# An antibody Fv on the C-terminal tail of MoaD

## The starting interface

The target is the molybdenum cofactor biosynthesis protein MoaD from Methanotrichaceae, a small sulfur-carrier protein that ends in a Gly-Gly motif.

Target sequence: MIIRLKAFARFRDLLGGEMVVELPEGSTVFELLKRLASRSTDLSDQIFDASGKVKDDVNVMVKGRHFESLEGSETVLTDGDEVALFPVVVGG

The binder is an antibody Fv, a VH paired with a VL, numbered sequentially along each chain.

Starting design: VH: EVQLVESGGGLVQPGGSLRLSCAASGFSLDDYGIHWVRQAPGKGLEWVAYIYEEYEFSYYADSVKGRFTISADTSKNTAYLQMNSLRAEDTAVYYCARGSTGSKGYLYYFDYWGQGTLVTVSS VL: DIQMTQSPSSLSASVGDRVTITCRASQSIKDFLAWYQQKPGKAPKLLIYSASTLQSGVPSRFSGSRSGTDFTLTISSLQPEDFATYYCQQSSGLEYTFGQGTKVEIK

The two are predicted to dock like this:
């Protein structure tokens, strides 16, 4: 299946603004992020902590929603989904 | 102290244009998103648009897409809402509000609001 | 988009009463919900974020809770200054949708 990714801020610097990612059918946000992290150690370190969990400062918009309001990293992707990847907004 | 001050409201004819300003102090637009929320007389709150200039990210309510443009000048710490092709149903008090997050960094809410500026679209 | 259905649209209560206001989301939004108070002629004021976290400076008589897609704002003992309209707001989607509001009137 094909995922259309838009990357912002430091993720844009590492990935480019927009790209297409091929994934097996039924892949999750976690599997998308693992695929992106495989591109470089810097990207892996910005996405995942030492335990292999997605960092709290990684934000994903998918299906018009923030992924943590869905199933988080276990949110299942669908062919043609548009996904936005950006770091945390500084605040409070 | 965090403050937001809206300006630029007024009376305008249908089909006209108006630009609102939201001057921020006590924080940087580099660090926070700015939202516009409107309230028609005697009605509830309606979210209009937001901008996060640092990420070059903006988004619009369907009711204003193609007619309104949100922008920011971080050197002046000011956000703007350019409103074109105004209609009677755009008559409202327009608030700007700061988007903020909790300790998790993704639970968004509006922690500070301006006092609003009135836009009246009438013949 | 996610619709927020707020009830009741208005209520009258006496000082000291327990007041409950409900919002229902059309889809699961987890804890991506905030509550605001608005007095006539004033800007909204944040009361509660993340469904149940009390904003700094807000009196402890205010509380929020979630059961599935149902969200409740409770005022444990209504005070004269609590005469206002209350709005819920979701932040799960790209458009940040508000409930229609609940006007609380003091008898």
């Amino acid at each position: 299946m094909i995922i259309r990714l838009k990357a912002f801020a430091r993720f844009r610097d590492l990935l480019g603004g927009e790209m297409v990612v091929e994934l097996p059918e039924g892949s999750t946000v976690f599997e998308l992020l693992k695929r992106l992290a495989s591109r470089s150690t810097d990207l892996s370190d910005q996405i995942f902590d030492a335990s292999g969990k997605v960092k709290d400062d990684v934000n994903v918009m998918v299906k018009g929603r923030h992924f943590e309001s869905l199933e988080g990293s276990e949110t299942v992707l669908t062919d043609g989904d548009e996904v936005a990847l950006f770091p945390v907004v500084v605040g409070g | 102290e965090v403050q937001l001050v809206e300006s630029g409201g007024g009376l305008v004819q249908p089909g006209g244009s108006l630009r609102l300003s939201c001057a921020a102090s006590g924080f940087s637009l580099d660090d926070y998103g700015i939202h516009w929320v409107r309230q028609a007389p005697g009605k509830g709150l309606e979210w209009v648009a937001y901008i996060y200039e640092e990420y070059e990210f903006s988004y619009y309510a369907d009711s204003v897409k193609g007619r309104f443009t949100i922008s920011a000048d971080t050197s002046k710490n000011t956000a703007y809402l350019q409103m074109n092709s105004l209609r009677a149903e755009d008559t409202a008090v327009y608030y700007c509000a700061r988007g903020s997050t909790g300790s998790k960094g993704y639970l968004y809410y509006f922690d500070y609001w301006g006092q609003g500026t009135l836009v009246t679209v009438s013949s | 988009d996610i619709q927020m259905t707020q009830s009741p649209s208005s209520l009258s209560a006496s000082v000291g009463d327990r007041v409950t206001i409900t919002c229902r989301a059309s889809q699961s939004i987890k804890d991506f919900l905030a509550w605001y108070q608005q007095k006539p002629g004033k800007a909204p004021k944040l009361l509660i974020y993340s469904a149940s976290t009390l904003q700094s400076g807000v009196p402890s008589r205010f509380s929020g809770s979630r059961s599935g897609t149902d969200f409740t704002l409770t005022i444990s003992s209504l005070q004269p200054e609590d005469f206002a309209t209350y709005y819920c707001q979701q932040s799960s989607g790209l458009e940040y949708t508000f409930g229609q509001g609940t006007k609380v009137e003091i008898k």

Everything below, structures and outcomes alike, was computed; no assay was run.

In the starting model, VH covered the target's tail, P87 to G92. VH Y52, Y55 and Y108 lay against target V89, VH Y32 against G91, and VH F57 against F8, while VH E56 paired with R12. VL took the neighboring surface: Q27, S28 and S92 hydrogen-bonded to target R65, F32 covered H66, E68 and S69, and L94 sat by M61 and G64. VH Y106 also reached H66 and E68.

## CDR-L3, CDR-L1 and the F8 contact

Round 1 tested VL L94→F in CDR-L3. This mutation, applied to the starting binder, was predicted to yield a tighter binder of the target, and it became the template. L94 had touched target M61 and G64 and paired with G64 backbone to backbone. F94 kept both neighbors but not that pairing, and VL S92 lost a hydrogen bond to S69. The larger aromatic surface beside M61 may have outweighed those losses.

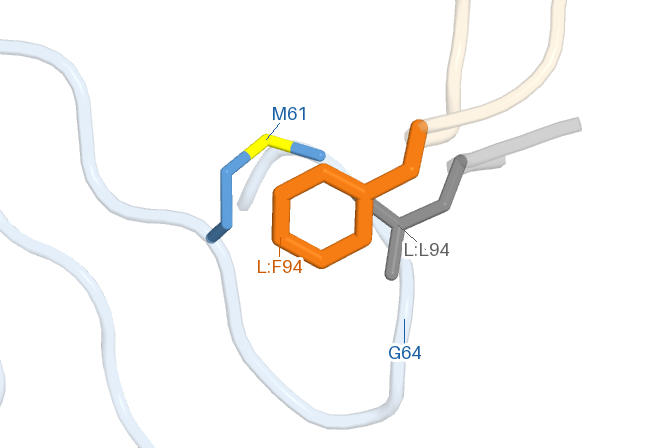
VL L94→F beside target M61 and G64, with the old side chain in gray, the new one in orange and the target in blue. Throughout, dashed lines are the polar contacts of just the one model drawn; the text counts only contacts that most of the models share.

Round 2 combined VH S100→V + T101→D, both in CDR-H3, with VL K30→R in CDR-L1. Together they were predicted to weaken affinity for the target severely, so the template stayed. S100 and T101 had only grazed the tail, around G91, while VL K30 lay on target S69 and hydrogen-bonded to the backbone of L70. The variant could not be placed reliably, so its contacts explain nothing. One possible factor is the charge that D101 brings to a tail lined with valines.

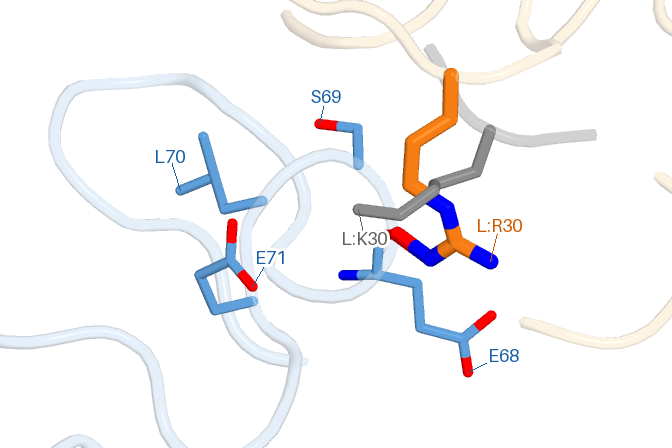
VL K30→R near target E68, S69, L70 and E71.

Round 3 changed VH F57→D in CDR-H2. In this variant, the binder's modelled hold on the target was far weaker, and the template stayed. F57 had rested on target F8, and D57 still touched it. VH Y55 lost its hydrogen bond to the V88 backbone and VL F94 left M61, though VL S92 and F94 regained hydrogen bonds to S69 and G64. A likely reason is that a charged carboxylate is a poor partner for a phenylalanine ring.

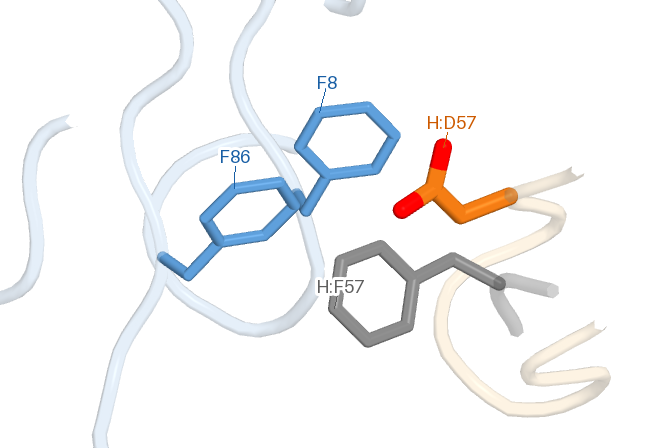
VH F57→D near target F8 and F86.

Round 4 altered CDR-L1 at three places: VL S28→Y + I29→H + F32→S. Applied to the template, the set was predicted to yield a much looser binder, and it was not carried forward. S28 had made a backbone hydrogen bond to target R65, I29 had brushed R65 and S69, and F32 had covered H66, E68 and S69. No dependable pose emerged for the variant. Losing the broad F32 ring may have contributed, but the mutations cannot be separated.

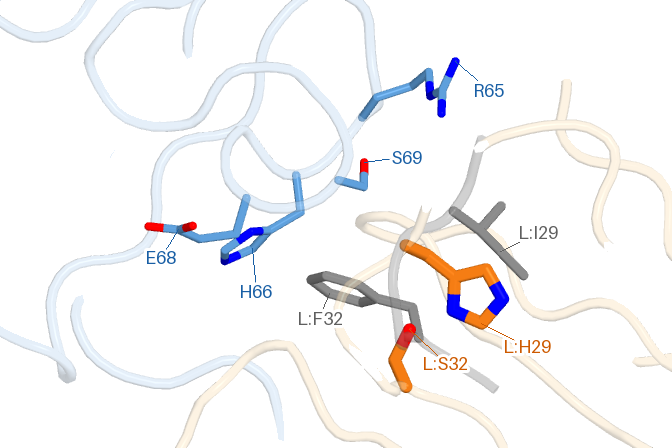
VL I29→H and F32→S near target R65, H66, E68 and S69.

## CDR-H2 and CDR-H3 along the tail

Round 5 tested VH G105→K in CDR-H3. The mutation was predicted to leave affinity for the target about as it was, and the template stayed. G105 had skimmed target N59, V88 and V89; K105 settled against V88. Any contact gained by the longer chain was perhaps offset by placing a charged residue next to a valine.

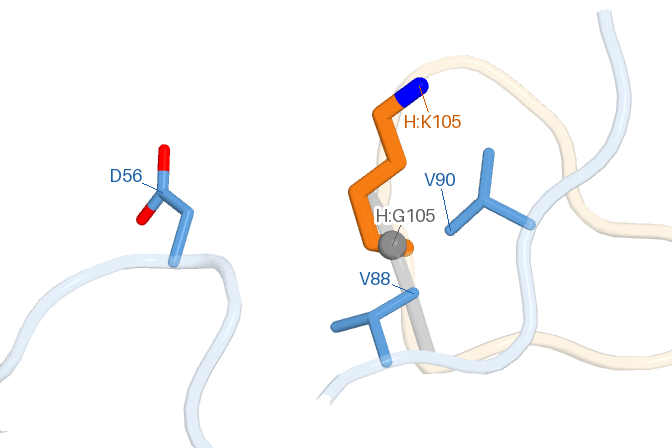
VH G105→K near target D56, V88 and V90.

Round 6 changed VH E56→Q in CDR-H2. In this variant, the binder's predicted hold on the target was essentially unchanged, and the template stayed. E56 had formed a salt bridge with target R12, whereas the uncharged Q56 merely grazed it. The salt bridge apparently added little, perhaps because burying charge has its own cost in lost water.

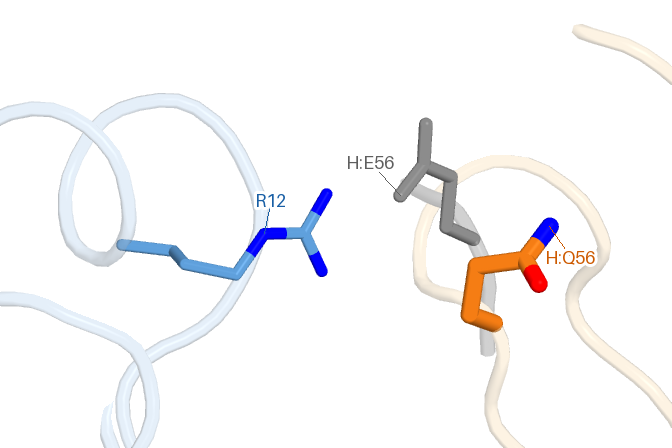
VH E56→Q near target R12.

Round 7 replaced VH Y55→H in CDR-H2. This was predicted to yield a binder about equivalent to the template, which stayed in place. Y55 had spanned target A9, P87 and V89 and hydrogen-bonded to the V88 backbone. H55 kept A9 and P87 only. VL S92 and F94 gained hydrogen bonds to S69 and G64, which may have offset the loss.

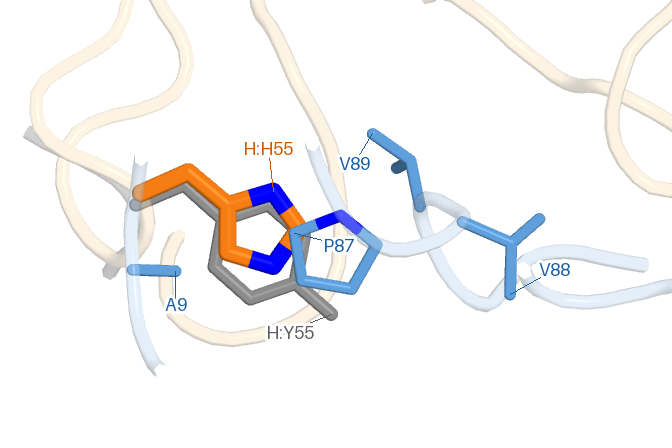
VH Y55→H near target A9, P87, V88 and V89.

Round 8 joined three CDR-H3 mutations, VH S100→F + T101→H + Y106→F. Together they were predicted to improve affinity for the target, and the variant became the template. F100 grazed target G91 much as S100 had. H101, where T101 had only skimmed the tail, hydrogen-bonded to the backbones of V89 and V90 and paired with G91 backbone to backbone. Y106 had lain on H66 and E68; F106 moved to M61, F86 and V89. VH D31 also paired with G91, while VH Y32 lost a hydrogen bond to G92. A plausible reading is that a ring without a hydroxyl suits that greasy patch, but the three mutations were never separated.

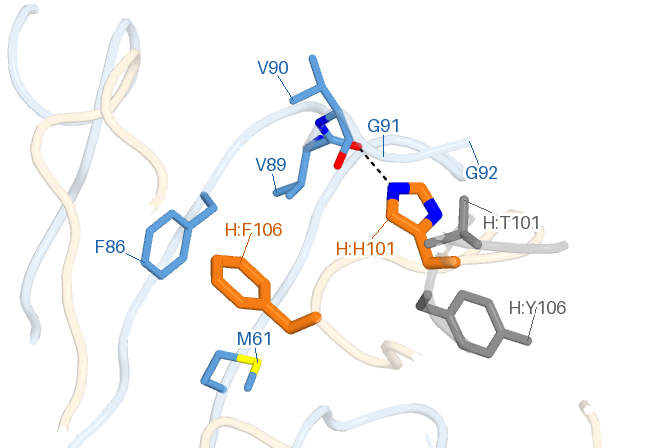
VH T101→H and Y106→F near target M61, F86, V89, V90, G91 and G92, with the old binder laid onto the new pose.

## Where VH and VL close around the target

Round 9 combined VH F57→W in CDR-H2, VH G99→H in CDR-H3 and VL S92→W in CDR-L3. In this variant, the binder's predicted hold on the target was far weaker, and the template stayed. F57 had covered target F8 and F86, G99 had brushed G91, and S92 had hydrogen-bonded to R65, H66 and S69. The new contacts could not be modelled with confidence. Bulk at the formerly small positions 99 and 92 may have been hard to accommodate.

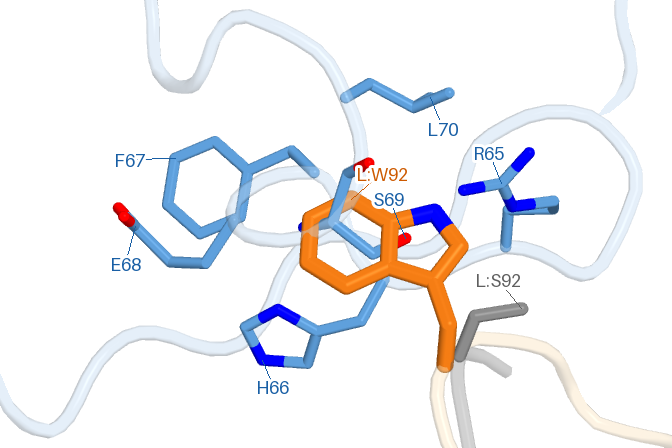
VL S92→W near target R65, H66, F67, E68, S69 and L70, with the variant laid onto the earlier design's pose.

Round 10 brought together VH D31→E in CDR-H1, Y52→K in CDR-H2 and L107→Y in CDR-H3. The trio was predicted to yield a much looser binder, and the template stayed. E31 lost the backbone pairing with target G91, as did H101 nearby. K52 kept Y52's hydrogen bond to the V90 backbone but not its packing on V89 and V90. Y107 stayed on H66 and added hydrogen bonds to it and to the S69 backbone. Swapping an aromatic ring for a charged lysine beside valines may have cost more than Y107 gained.

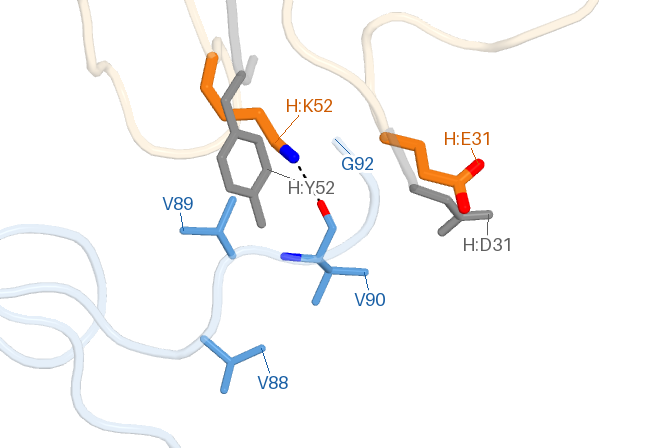
VH D31→E and Y52→K near target V88, V89, V90 and G92.

Round 11 tested VH G99→S in CDR-H3 with VL F32→T in CDR-L1 and G93→D in CDR-L3. The combination was predicted to weaken affinity for the target greatly, and the template stayed. S99 gained a hydrogen bond to the G92 backbone, and D93 lay against target R65. T32, however, only skimmed S69 where F32 had covered E68 and S69, and VH F106 left V89. The smaller T32 side chain may be part of the cause.

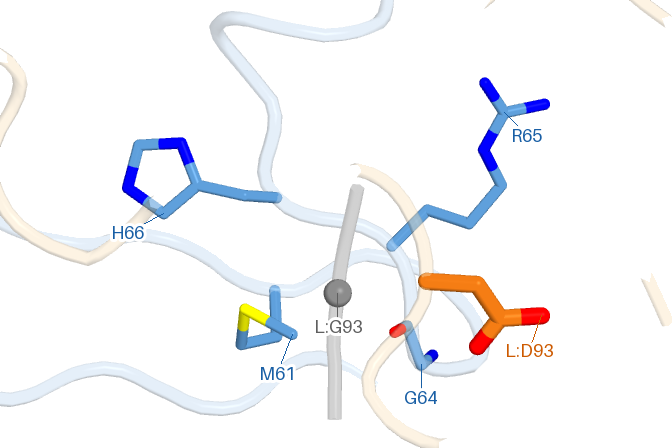
VL G93→D near target M61, G64, R65 and H66.

Round 12 paired two CDR-H2 mutations with one in CDR-H3: VH E54→M + F57→E + F100→W. In this variant, the binder's modelled hold on the target was far weaker, and the template stayed. E57 gained a salt bridge with target K6 and still touched F8, but lost F86. M54 merely brushed V88, and W100 hydrogen-bonded to the G91 backbone. As with D57, a charge set against phenylalanine is a likely liability, though not an isolated one here.

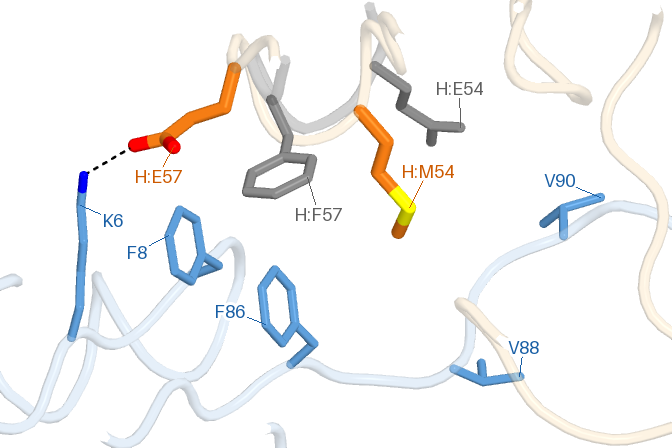
VH E54→M and F57→E near target K6, F8, F86, V88 and V90.

Round 13 combined VH H101→W + F106→Y in CDR-H3 with VL F32→Y in CDR-L1. Applied to the template, these were predicted to yield a much looser binder, and the template stayed. W101 touched target V89, G91 and G92 but lost H101's hydrogen bonds to the tail. Y106 left M61, F86 and V89 for D56, N59 and H66. Y32 kept its contacts with E68 and S69. The polar hydroxyl of Y106 may favor that more polar surface.

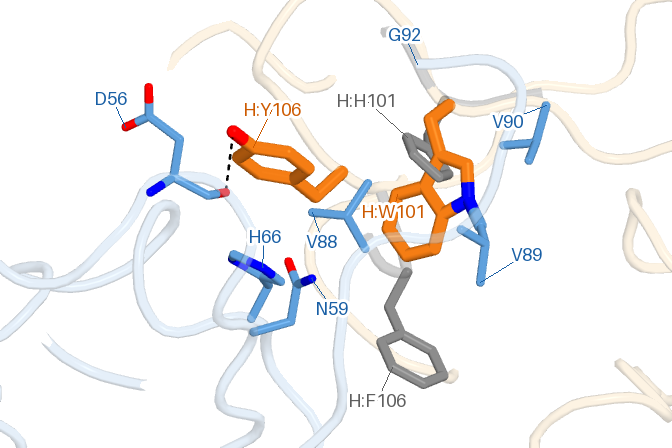
VH H101→W and F106→Y near target D56, N59, H66, V88, V89, V90 and G92, with the old binder laid onto the new pose.

## CDR-H2, CDR-H3 and the acidic edge at E68

Round 14 combined VH Y52→I in CDR-H2, VH G105→K in CDR-H3 and VL K30→S in CDR-L1. The set was predicted to improve affinity for the target, and the variant became the template. I52 stayed on target V90 but gave up V89 and a hydrogen bond to the V90 backbone. S30 only grazed E68 and S69, losing K30's bond to the L70 backbone. K105 formed a salt bridge with E68 and hydrogen-bonded to the D56 backbone. That pairing of opposite charges may have helped, although G105→K alone had made no clear difference in the earlier template.

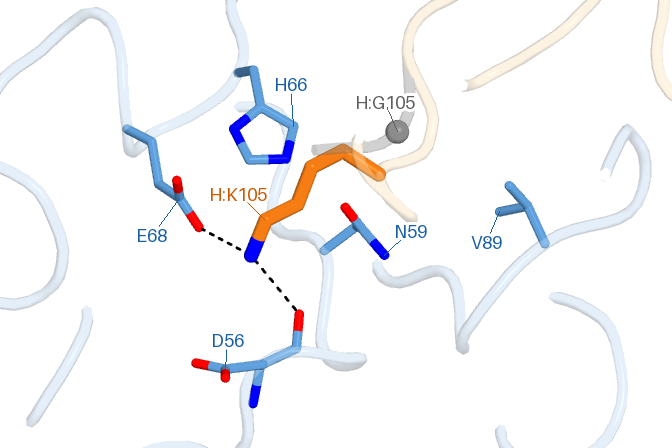
VH G105→K near target D56, N59, H66, E68 and V89.

Round 15 tested VH F57→L in CDR-H2 with VL S30→H in CDR-L1 and F94→M in CDR-L3. In this variant, the binder's predicted hold on the target was about the same, and the template stayed. L57 kept target F8 and F86, M94 kept M61, G64 and F86, and H30 gained contact with E68. Leucine and methionine are also nonpolar, which may be why these contacts survived.

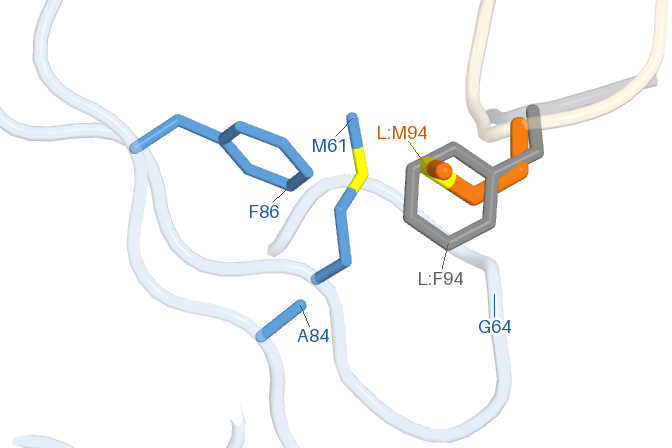
VL F94→M near target M61, G64, A84 and F86.

Round 16 changed VH F100→T in CDR-H3. It was predicted to yield a binder about equivalent to the template, which stayed. Both F100 and T100 only skimmed the tail, at G91 and, for T100, G92 as well. A side chain with so little contact probably has little to lose.

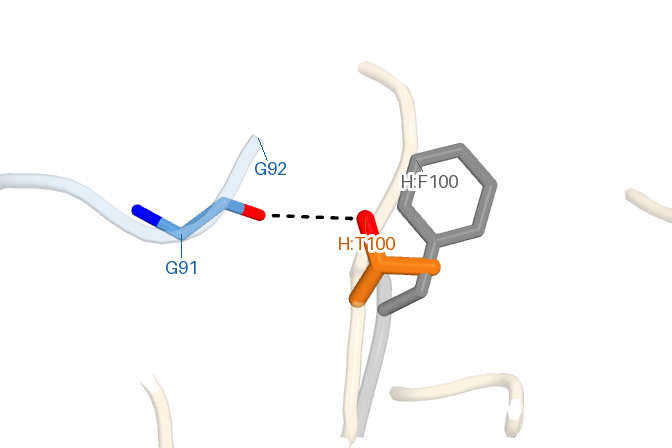
VH F100→T near target G91 and G92.

## The complete interface

The best design was the round 14 variant. It carries VH Y52→I, S100→F, T101→H, G105→K and Y106→F, with VL K30→S and L94→F. It was predicted to bind far more tightly than the start, in a confidently modelled pose.

Final design: VH: EVQLVESGGGLVQPGGSLRLSCAASGFSLDDYGIHWVRQAPGKGLEWVAYIIEEYEFSYYADSVKGRFTISADTSKNTAYLQMNSLRAEDTAVYYCARGFHGSKKFLYYFDYWGQGTLVTVSS VL: DIQMTQSPSSLSASVGDRVTITCRASQSISDFLAWYQQKPGKAPKLLIYSASTLQSGVPSRFSGSRSGTDFTLTISSLQPEDFATYYCQQSSGFEYTFGQGTKVEIK

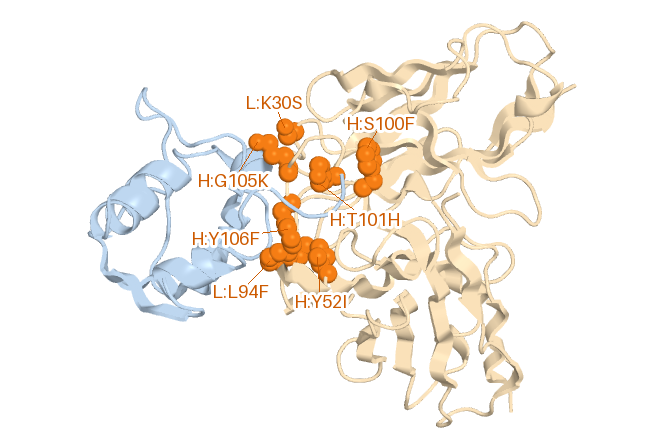
The whole final complex, with the target in pale blue, the binder in pale orange and the side chains that differ from the start as orange spheres.

## What this target wants from a binder

The predictions favor a nonpolar side chain at VH 57, against target F8 and F86. Leucine held level there in company, aspartate alone was very costly, and glutamate appeared only in a failing set. VL 94 likewise favors a nonpolar residue by M61 and G64: phenylalanine improved on leucine, and methionine came through level in a combination.

Along the V88 to G91 tail, the favored design has histidine at VH 101, bonding to the backbone, and phenylalanine at VH 106, covering F86 and V89. Both arrived together and were replaced together, so their separate worth is unknown. VH 52 accepts isoleucine by V90, while lysine there appeared only in a much weaker set. VH 55 tolerates histidine in place of tyrosine.

Near target E68, lysine at VH 105 can form a salt bridge, though its benefit was not isolated. The R12 salt bridge from VH E56 looks dispensable, and VH 100 tolerates either phenylalanine or threonine. On the VL side, S92 holds R65 and H66 and F32 covers E68. Every set that changed either residue fared far worse, but always alongside other mutations, so keeping both is the cautious choice. The clearest thing to avoid is acidic charge facing F8.